A nanobody at the surface of a cold shock domain

The starting design is a nanobody that lays its three binding loops, CDR1 to CDR3, across the strands of a cold shock domain-containing protein from Gammaproteobacteria. All structures and outcomes here are computed predictions, not laboratory measurements.

Target sequence: MSKSPKGRSGQSPKRKPAAKPANRPAPVNSAKETGIVKWFNVKKGFGFITRDAGDDIFVHYRNIEGNGRRAIAEGDRVQFVVIDGDKGLQADEVETI

Starting nanobody: EVQLLESGGGLVQAGDSLRLSCAASGRTVTVIYMGWFRQAPGKEREFVAAIEVYLDGTYYADSVKGRFTISRDNAKNTVYLQMNSLKPEDTAIYYCAAITYSDDDTYYDPSEYIYWGQGTQVTVSS

The two are predicted to dock like this:
């Protein structure tokens, strides 16, 4: 339930190229997906999103926009991109919608 | 719907090393821990080691610390148990197991593991 006052809709389309860390893989598909947070463990800092296509995808708090570990909770509707990291597919640029 | 297949067991002498493998297949995306348990004849299944799939944690029973090392090859969805300085008391059937959900640090509890392999026998003669 934590909508930041600095919502992304208020930001310029001129995103800095350095927003992605050097060791962060590029998205598999630049189009954003949507889904529902299946569960998120605040203490451990990770959880899963059920994609609208039905499969689950891993999400770590560092890949969630805004307020870190408390930015999403079970049941939240989210949008995200999919990246293919060294530990498999995971969600990135995750934000509530 | 996760399948686990152990390999690498066998008969060795005390002081020898063995490496066990556990290949995971199926719907592995929600697996968050993979672990090794062992069961000697007449004893209960006991925790040996566990590794976090998406994070970096590794965990060991006190009886194997310094001798056993758990590791993972993410590209192969395979977890390994390197067992060095083996002792006769390490003789057991070794089981690979996986957890898809955890509220807290439950990696040592066999009742929290949903998927299990069929086991591989390790026998250490003196």
């Amino acid at each position: 339930m934590s909508k930041s006052p600095k919502g992304r809709s208020g930001q310029s389309p001129k995103r800095k190229p350095a927003a992605k860390p050097a060791n962060r893989p590029a998205p598999v598909n630049s189009a954003k997906e949507t889904g529902i947070v299946k569960w998120f463990n605040v203490k451990k800092g990770f959880g899963f999103i059920t994609r609208d296509a039905g499969d689950d995808i891993f999400v770590h708090y560092r890949n969630i926009e805004g307020n870190g570990r408390r930015a999403i909770a079970e049941g939240d509707r989210v949008q995200f991109v999919v990246i293919d990291g060294d530990k498999g597919l995971q969600a990135d640029e995750v934000e509530t919608i | 719907e996760v399948q686990l297949l152990e390999s690498g067991g066998g008969l060795v002498q005390a002081g020898d090393s063995l490496r066990l493998s556990c290949a995971a297949s199926g719907r592995t995306v929600t697996v968050i821990y993979m672990g090794w348990f062992r069961q000697a004849p007449g004893k209960e299944r006991e925790f040996v080691a566990a590794i976090e799939v998406y994070l970096d944690g590794t965990y060991y029973a006190d009886s194997v610390k310094g001798r056993f090392t758990i590791s993972r090859d993410n590209a192969k969805n395979t977890v390994y148990l390197q067992m060095n300085s083996l002792k006769p008391e390490d003789t057991a059937i070794y089981y690979c197991a996986a957890i898809t959900y955890s509220d807290d640090d439950t990696y040592y509890d066999p009742s929290e593991y949903i998927y299990w392999g069929q086991g591989t026998q390790v026998t250490v003669s003196s």

Numbering runs sequentially along each chain, without an antibody scheme. The binder's T30 and I32 in CDR1, Y54 and L55 in CDR2, and Y101 in CDR3 cover an aromatic patch formed by target W39, F46, F48 and F58. Around it, binder D56, D104 and D105 form salt bridges with target K87, K43 and K44, respectively. Each round makes replacements in the working design, the best nanobody so far, and only improvements are carried forward.

Round 1 makes V29L/T30D in CDR1, where T30 rests on target F48 and D56 and V29 grazes both. The pair is predicted to weaken binding. D30 gains a salt bridge to target K38 but lies near the target's negative D56, so repulsion and lost packing may outweigh the gain.

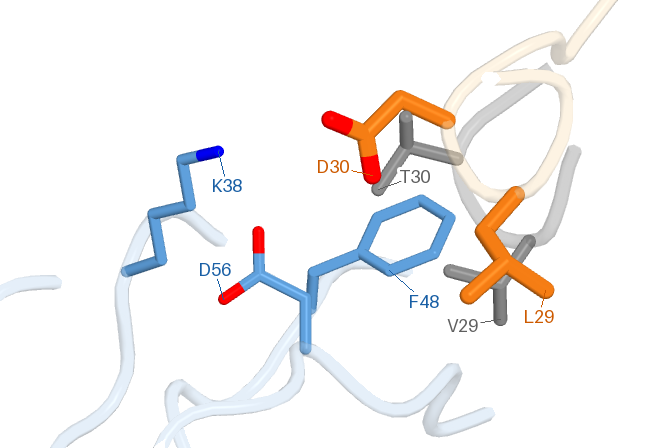
V29L/T30D beside target K38, F48 and D56, with old side chains gray, new ones orange and target residues blue. Throughout, dashed lines are the polar contacts of just the one model drawn; some don't hold up in repeat predictions, and the text doesn't count them.

Round 2 tries T30W/D56V, altering the same threonine and the CDR2 aspartate that pairs with target K87. Binding is predicted to weaken greatly, and the variant cannot be placed reliably. Tryptophan may crowd the site, while valine cannot form the salt bridge.

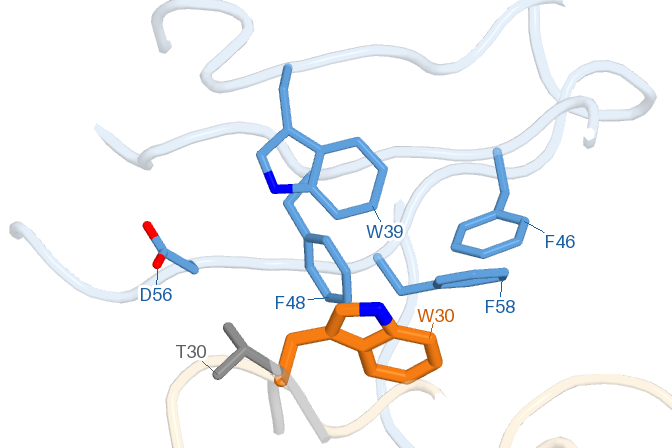
T30W laid onto the earlier pose, among target W39, F46, F48, D56 and F58.

Round 3 turns to CDR3 with D103T/D104E. D103 brushes target N41, and D104 pairs with target K43. This is predicted to weaken binding. The pose is uncertain and, since glutamate keeps the charge at 104, the cause is unclear.

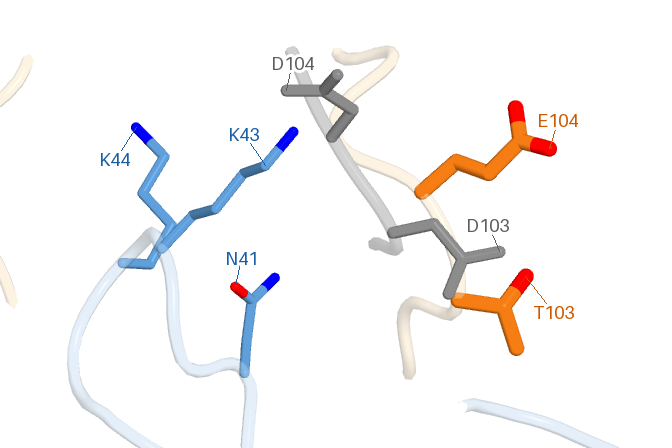
D103T/D104E near target N41, K43 and K44.

In round 4, T30G/V53T changes the threonine on target F48 and D56 and a CDR2 valine that skims target K87. The replacements are predicted to weaken binding, leaving no dependable pose. Glycine has no side chain to pack and may also loosen the loop.

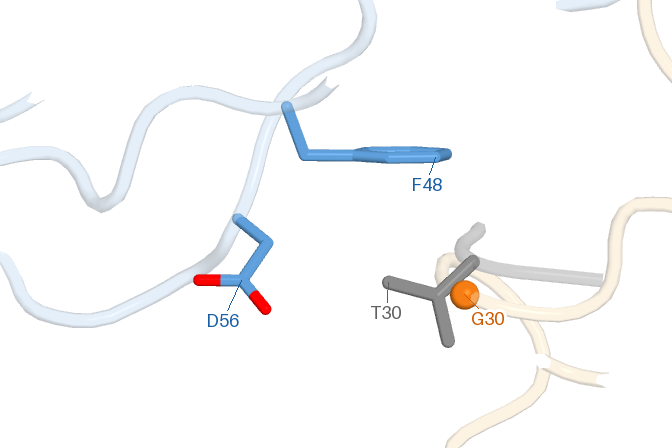
T30G with target F48 and D56.

Round 5 combines V29F/V53N/Y101K. V29 lightly meets target F48 and D56, V53 skims target K87, and Y101 lies against target W39. The combination is predicted to weaken binding. Its contacts are unresolved, and losing the tyrosine's packing is only one possible cause.

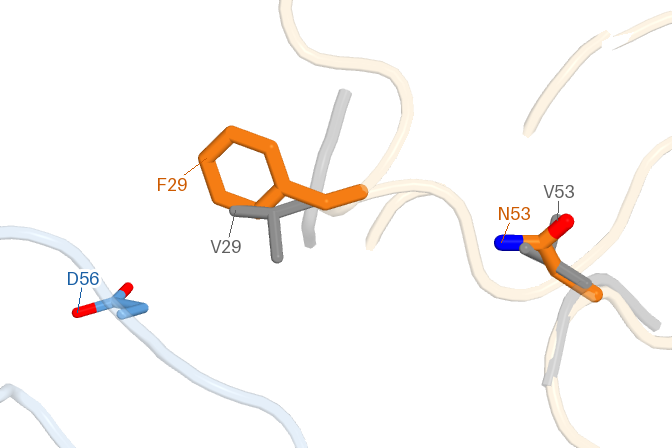
V29F/V53N with target D56.

Round 6 makes Y33R/V53T. Y33, in CDR1, hydrogen-bonds to target K44, while V53 just reaches target K87. The pair is predicted to strengthen binding and enters the working design. The contacts do not explain why: R33 puts a positive charge near target K44, normally a cost, and T53 has as little contact as the valine.

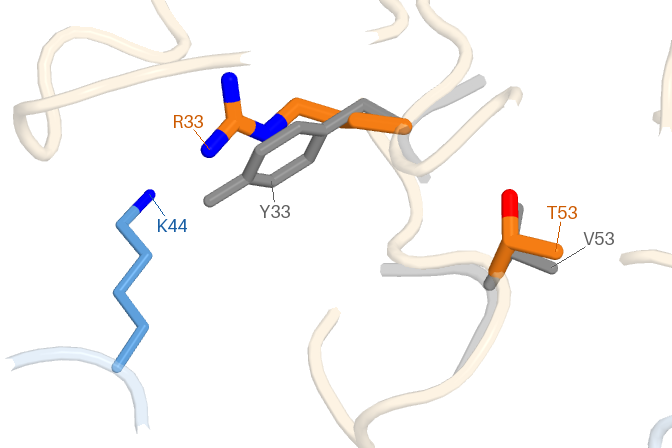
Y33R/V53T with target K44.

Round 7 tries I32V/T100Y. I32 sits on target F46 and F48, and T100, in CDR3, grazes target W39. Binding is predicted to weaken. Both new residues keep the same partners, so the cause is not evident, though the smaller valine may fill the space less snugly.

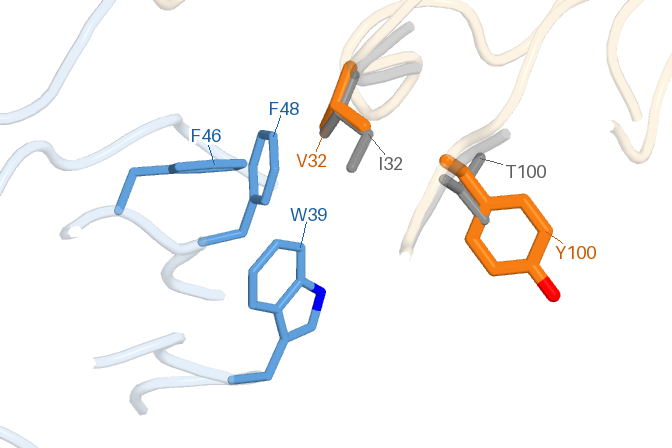
I32V/T100Y beside target W39, F46 and F48.

Round 8 brings T100R/D105I, changing that threonine near target W39 and the aspartate paired with target K44. This is predicted to weaken binding sharply, and no trustworthy pose emerges. Removing a salt bridge while adding positive charge probably suits this lysine-bearing edge poorly.

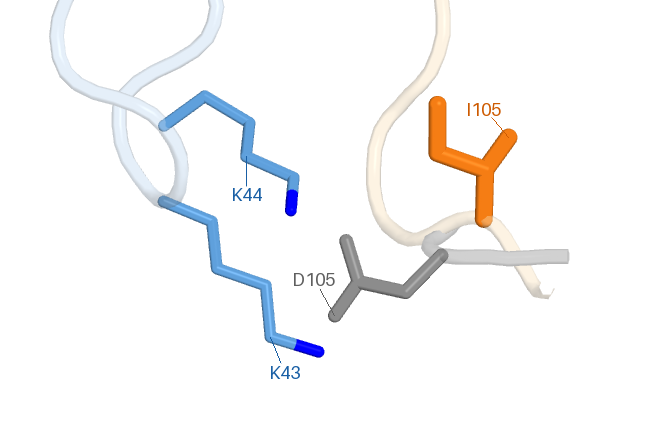
D105I near target K43 and K44.

In round 9, Y54K/Y101Q replaces two tyrosines. Y54 lies on target F48 and F58, with a backbone hydrogen bond to target K87, and Y101 meets target W39. The pair is predicted to weaken binding greatly. The placement is uncertain, but a flexible, charged lysine is probably a poor substitute for a ring against two phenylalanines.

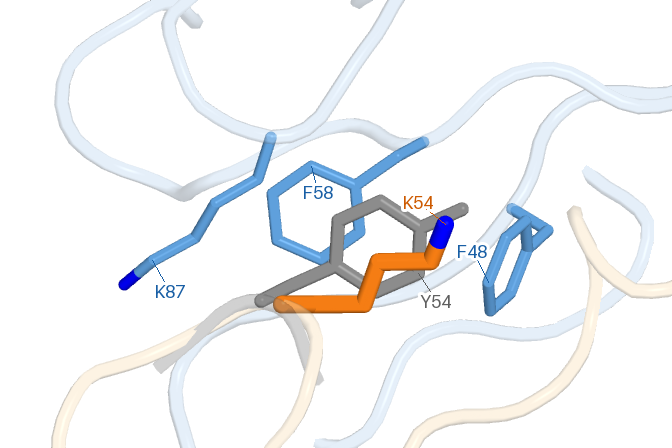
Y54K with target F48, F58 and K87.

Round 10 swaps two CDR1 side chains through T30I/I32T. Both originals touch target F48, with T30 also on target D56 and I32 on target F46. Binding is predicted to weaken markedly, with no settled pose. The swap may mismatch both sites, putting hydrocarbon beside an acid and a hydroxyl against nonpolar rings.

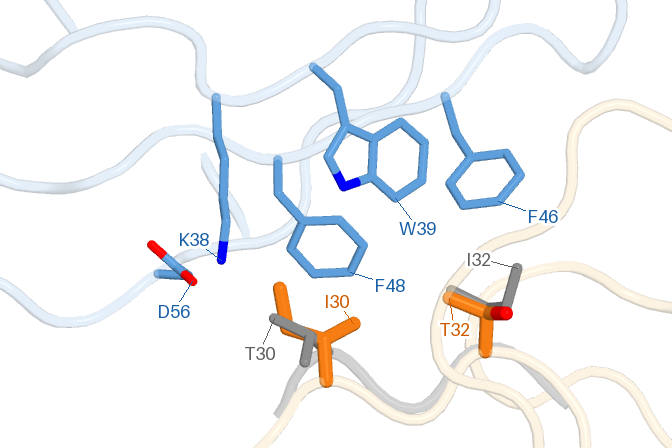
T30I/I32T among target K38, W39, F46, F48 and D56.

Round 11 makes I32L/D103L, at the isoleucine on target F46 and F48 and the aspartate bordering target N41. These are predicted to weaken binding severely, and the new contacts cannot be read with confidence. Leucine matches isoleucine in size but branches differently, so shape may matter, although D103L could also be responsible.

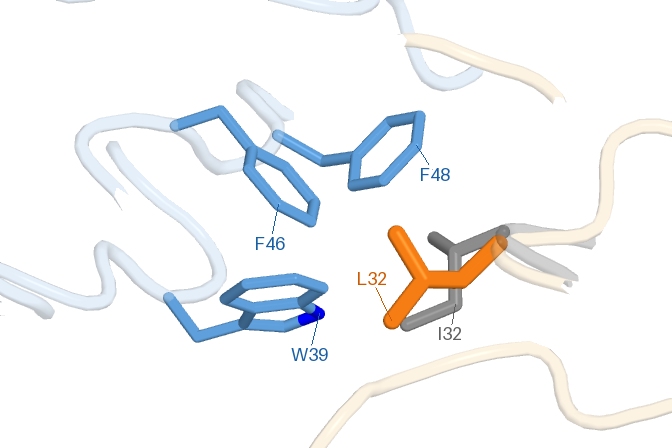
I32L laid onto the earlier pose, with target W39, F46 and F48.

Round 12 tries Y54W/L55F in CDR2. Y54 rests on target F48 and F58, L55 rests on target F46, and each has a backbone hydrogen bond to target K87. The pair is predicted to strengthen binding and joins the working design.

W54 keeps both aromatic partners and adds packing against target K87 and G88, while F55 spans target F46, F58 and H60. Broader rings probably cover this exposed face more fully, compensating for the two hydrogen bonds. Elsewhere, binder R27 gains a salt bridge to target D56 and a hydrogen bond to the backbone of target G54, while the binder's framework residue N74 stops packing against target K87.

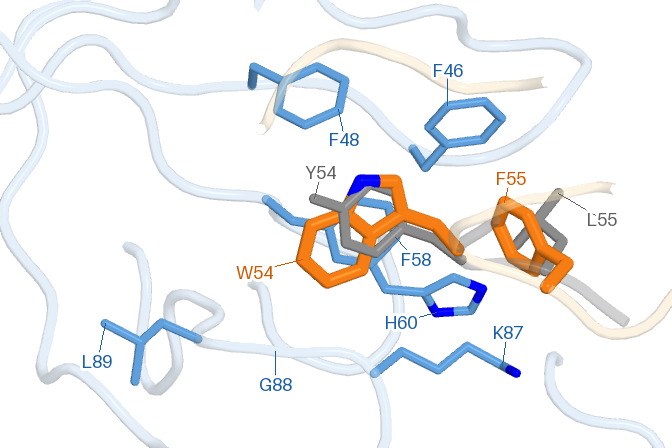
Y54W/L55F with target F46, F48, F58, H60, K87 and G88.

Round 13 combines W54Y/F55L/Y101D, restoring the earlier residues over target F46, F48 and F58 and changing the tyrosine on target W39. This is predicted to weaken binding. L55 no longer reaches target F58 or H60, D101 finds no lasting partner, R27 loses its new bonds, and V29 leaves target F48. Binder S102 picks up target W39 and N41, apparently too little to offset the reduced coverage.

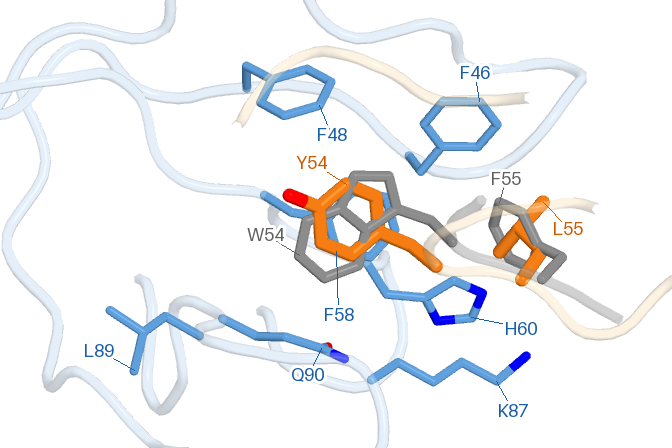
W54Y/F55L with target F46, F48, F58, H60 and K87.

In round 14, I32L/Y101F alters two residues touching target W39, with I32 also on target F46 and F48. Binding is predicted to weaken greatly, and the pose is unreliable. Leucine at 32 has now appeared in two large setbacks, which suggests a need for isoleucine's shape without isolating it.

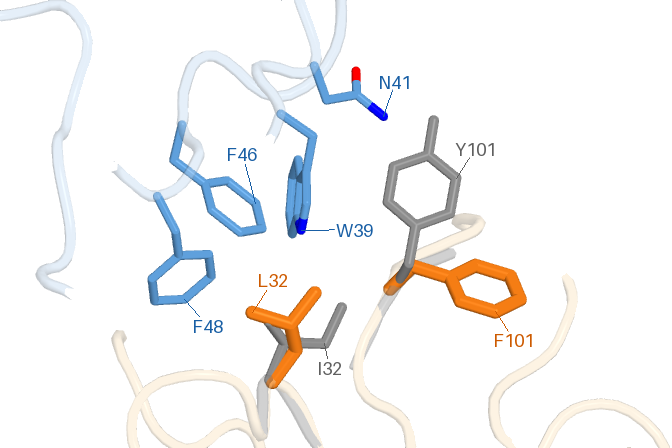
I32L/Y101F laid onto the earlier pose, beside target W39, N41, F46 and F48.

Round 15 makes T53N/Y101N/D105E. T53 skims target K87, Y101 lies on target W39, and D105 pairs with target K44. Predicted binding is about unchanged, so the working design stays as it is.

The nanobody shifts, however. N53 makes a backbone hydrogen bond to target K87, N101 hydrogen-bonds to target W39 and D56 and rests on target F48, and E105 keeps the salt bridge. Binder R27 moves to target G85 and L89, T30 gains target F58, and V29 loses target F48. Gains and losses seem to balance, so a ring at 101 appears dispensable in this setting.

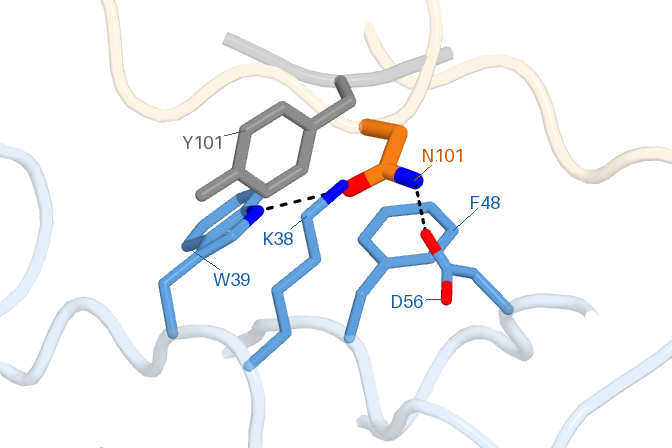
Y101N with target K38, W39, F48 and D56, the old binder laid onto the new pose.

Round 16 tries R33Y/D104V/Y108D. R33 sits near the like-charged target K44, D104 now makes a backbone hydrogen bond to that lysine, and Y108, in CDR3, has no regular target partner. The set is predicted to strengthen binding and is carried forward. V104 keeps the backbone bond, which needs no acidic side chain, neither Y33 nor D108 makes lasting contact, and binder N74 regains target K87. Relief of repulsion may contribute, but R33 itself arrived in an improving round, so the cause remains open.

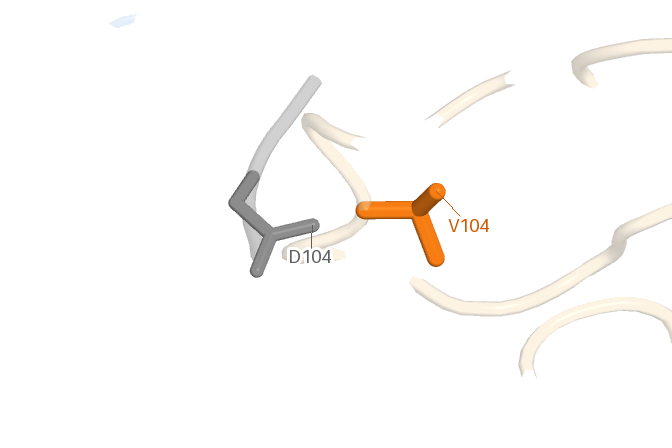
D104V, with the old binder laid onto the new pose and no target residue near enough to draw.

Round 17 brings Y33W/W54Y/F55Y. Y33 has no stable contact, while W54 and F55 together cover target F46, F48, F58, H60, K87 and G88. The replacements are predicted to weaken binding sharply, with no clear placement. All three positions remain aromatic, which suggests that ring size and polarity matter too.

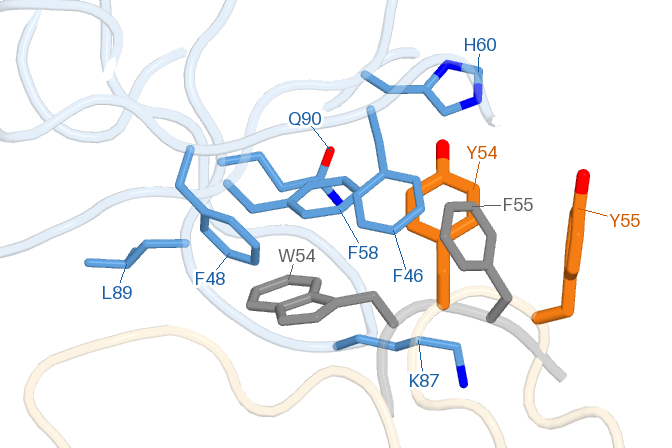
W54Y/F55Y laid onto the earlier pose, with target F46, F48, F58, H60 and K87.

Round 18 makes F55W/D103E/D105G. F55 covers target F46, F58 and H60, D103 brushes target N41, and D105 pairs with target K44. Binding is predicted to weaken greatly. W55 sits on target H60 and R62, away from the phenylalanines, E103 has no steady partner, and G105 only grazes target K44. Binder V29 and T30 also lose target F48, though N74 gains target D86. An oversized ring and the missing salt bridge are both plausible causes.

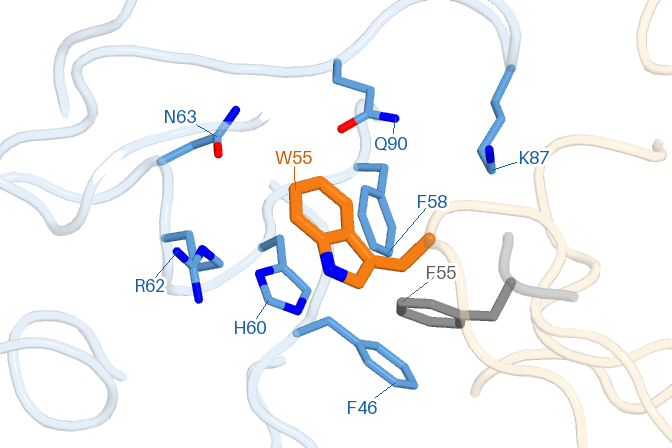
F55W among target F46, F58, H60 and R62.

Round 19 applies W54Y/F55L alone, replacing the rings that span target F46, F48, F58 and H60. The reversal is predicted to weaken binding greatly and leaves the pose in doubt. This isolates the contribution of W54 and F55 as a pair, probably through their wider aromatic coverage, but does not divide the credit between them.

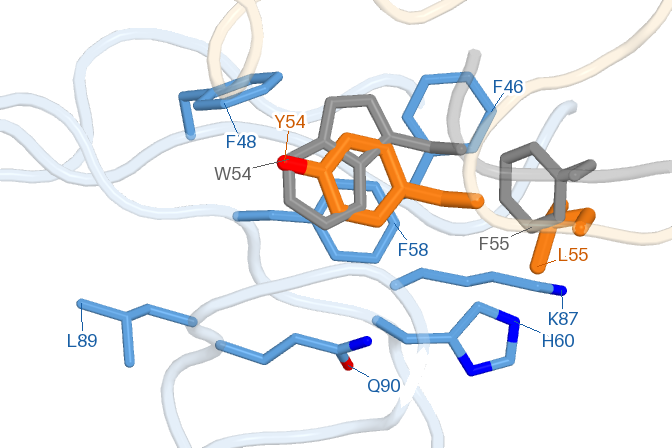
W54Y/F55L beside target F46, F48, F58, H60 and K87.

The best design is the one from round 16, which is predicted to bind far more strongly than the start and has a confidently modelled interface. It carries V53T/Y54W/L55F/D104V/Y108D, with position 33 back at tyrosine.

Final nanobody: EVQLLESGGGLVQAGDSLRLSCAASGRTVTVIYMGWFRQAPGKEREFVAAIETWFDGTYYADSVKGRFTISRDNAKNTVYLQMNSLKPEDTAIYYCAAITYSDVDTYDDPSEYIYWGQGTQVTVSS

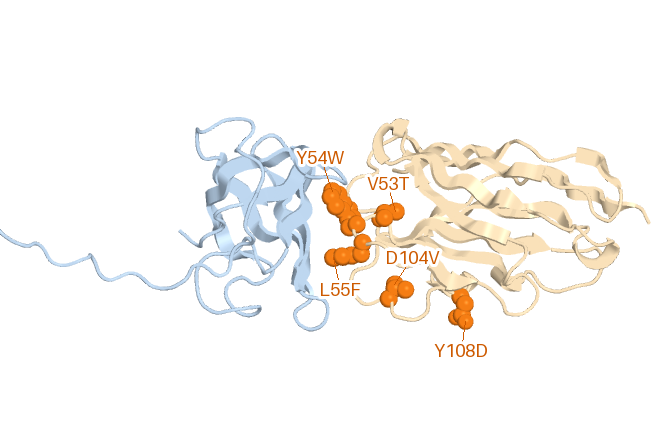
The final complex, with the target pale blue, the binder pale orange and side chains that differ from the start as orange spheres.

The predictions favor a binder that closely covers the target's aromatic face. The clearest support is for W54 and F55 together, over target F46, F48, F58 and H60. In CDR1 they favor isoleucine at 32 against target W39, F46 and F48, with the compact V29 and T30 beside target F48 and D56, although these positions were only changed alongside others.

At the rim, the predictions favor acids facing lysines: binder D56 at target K87, and aspartate or possibly glutamate at 105 for target K44. Binder S102 meets target W39 and N41, N74 rests on target K87, and position 104 bonds through its backbone and accepts valine. They disfavor returning to the smaller pair at 54 and 55 and, less certainly, enlarging F55, reshaping I32, placing an acid beside target D56, or removing the acids at binder positions 56 and 105.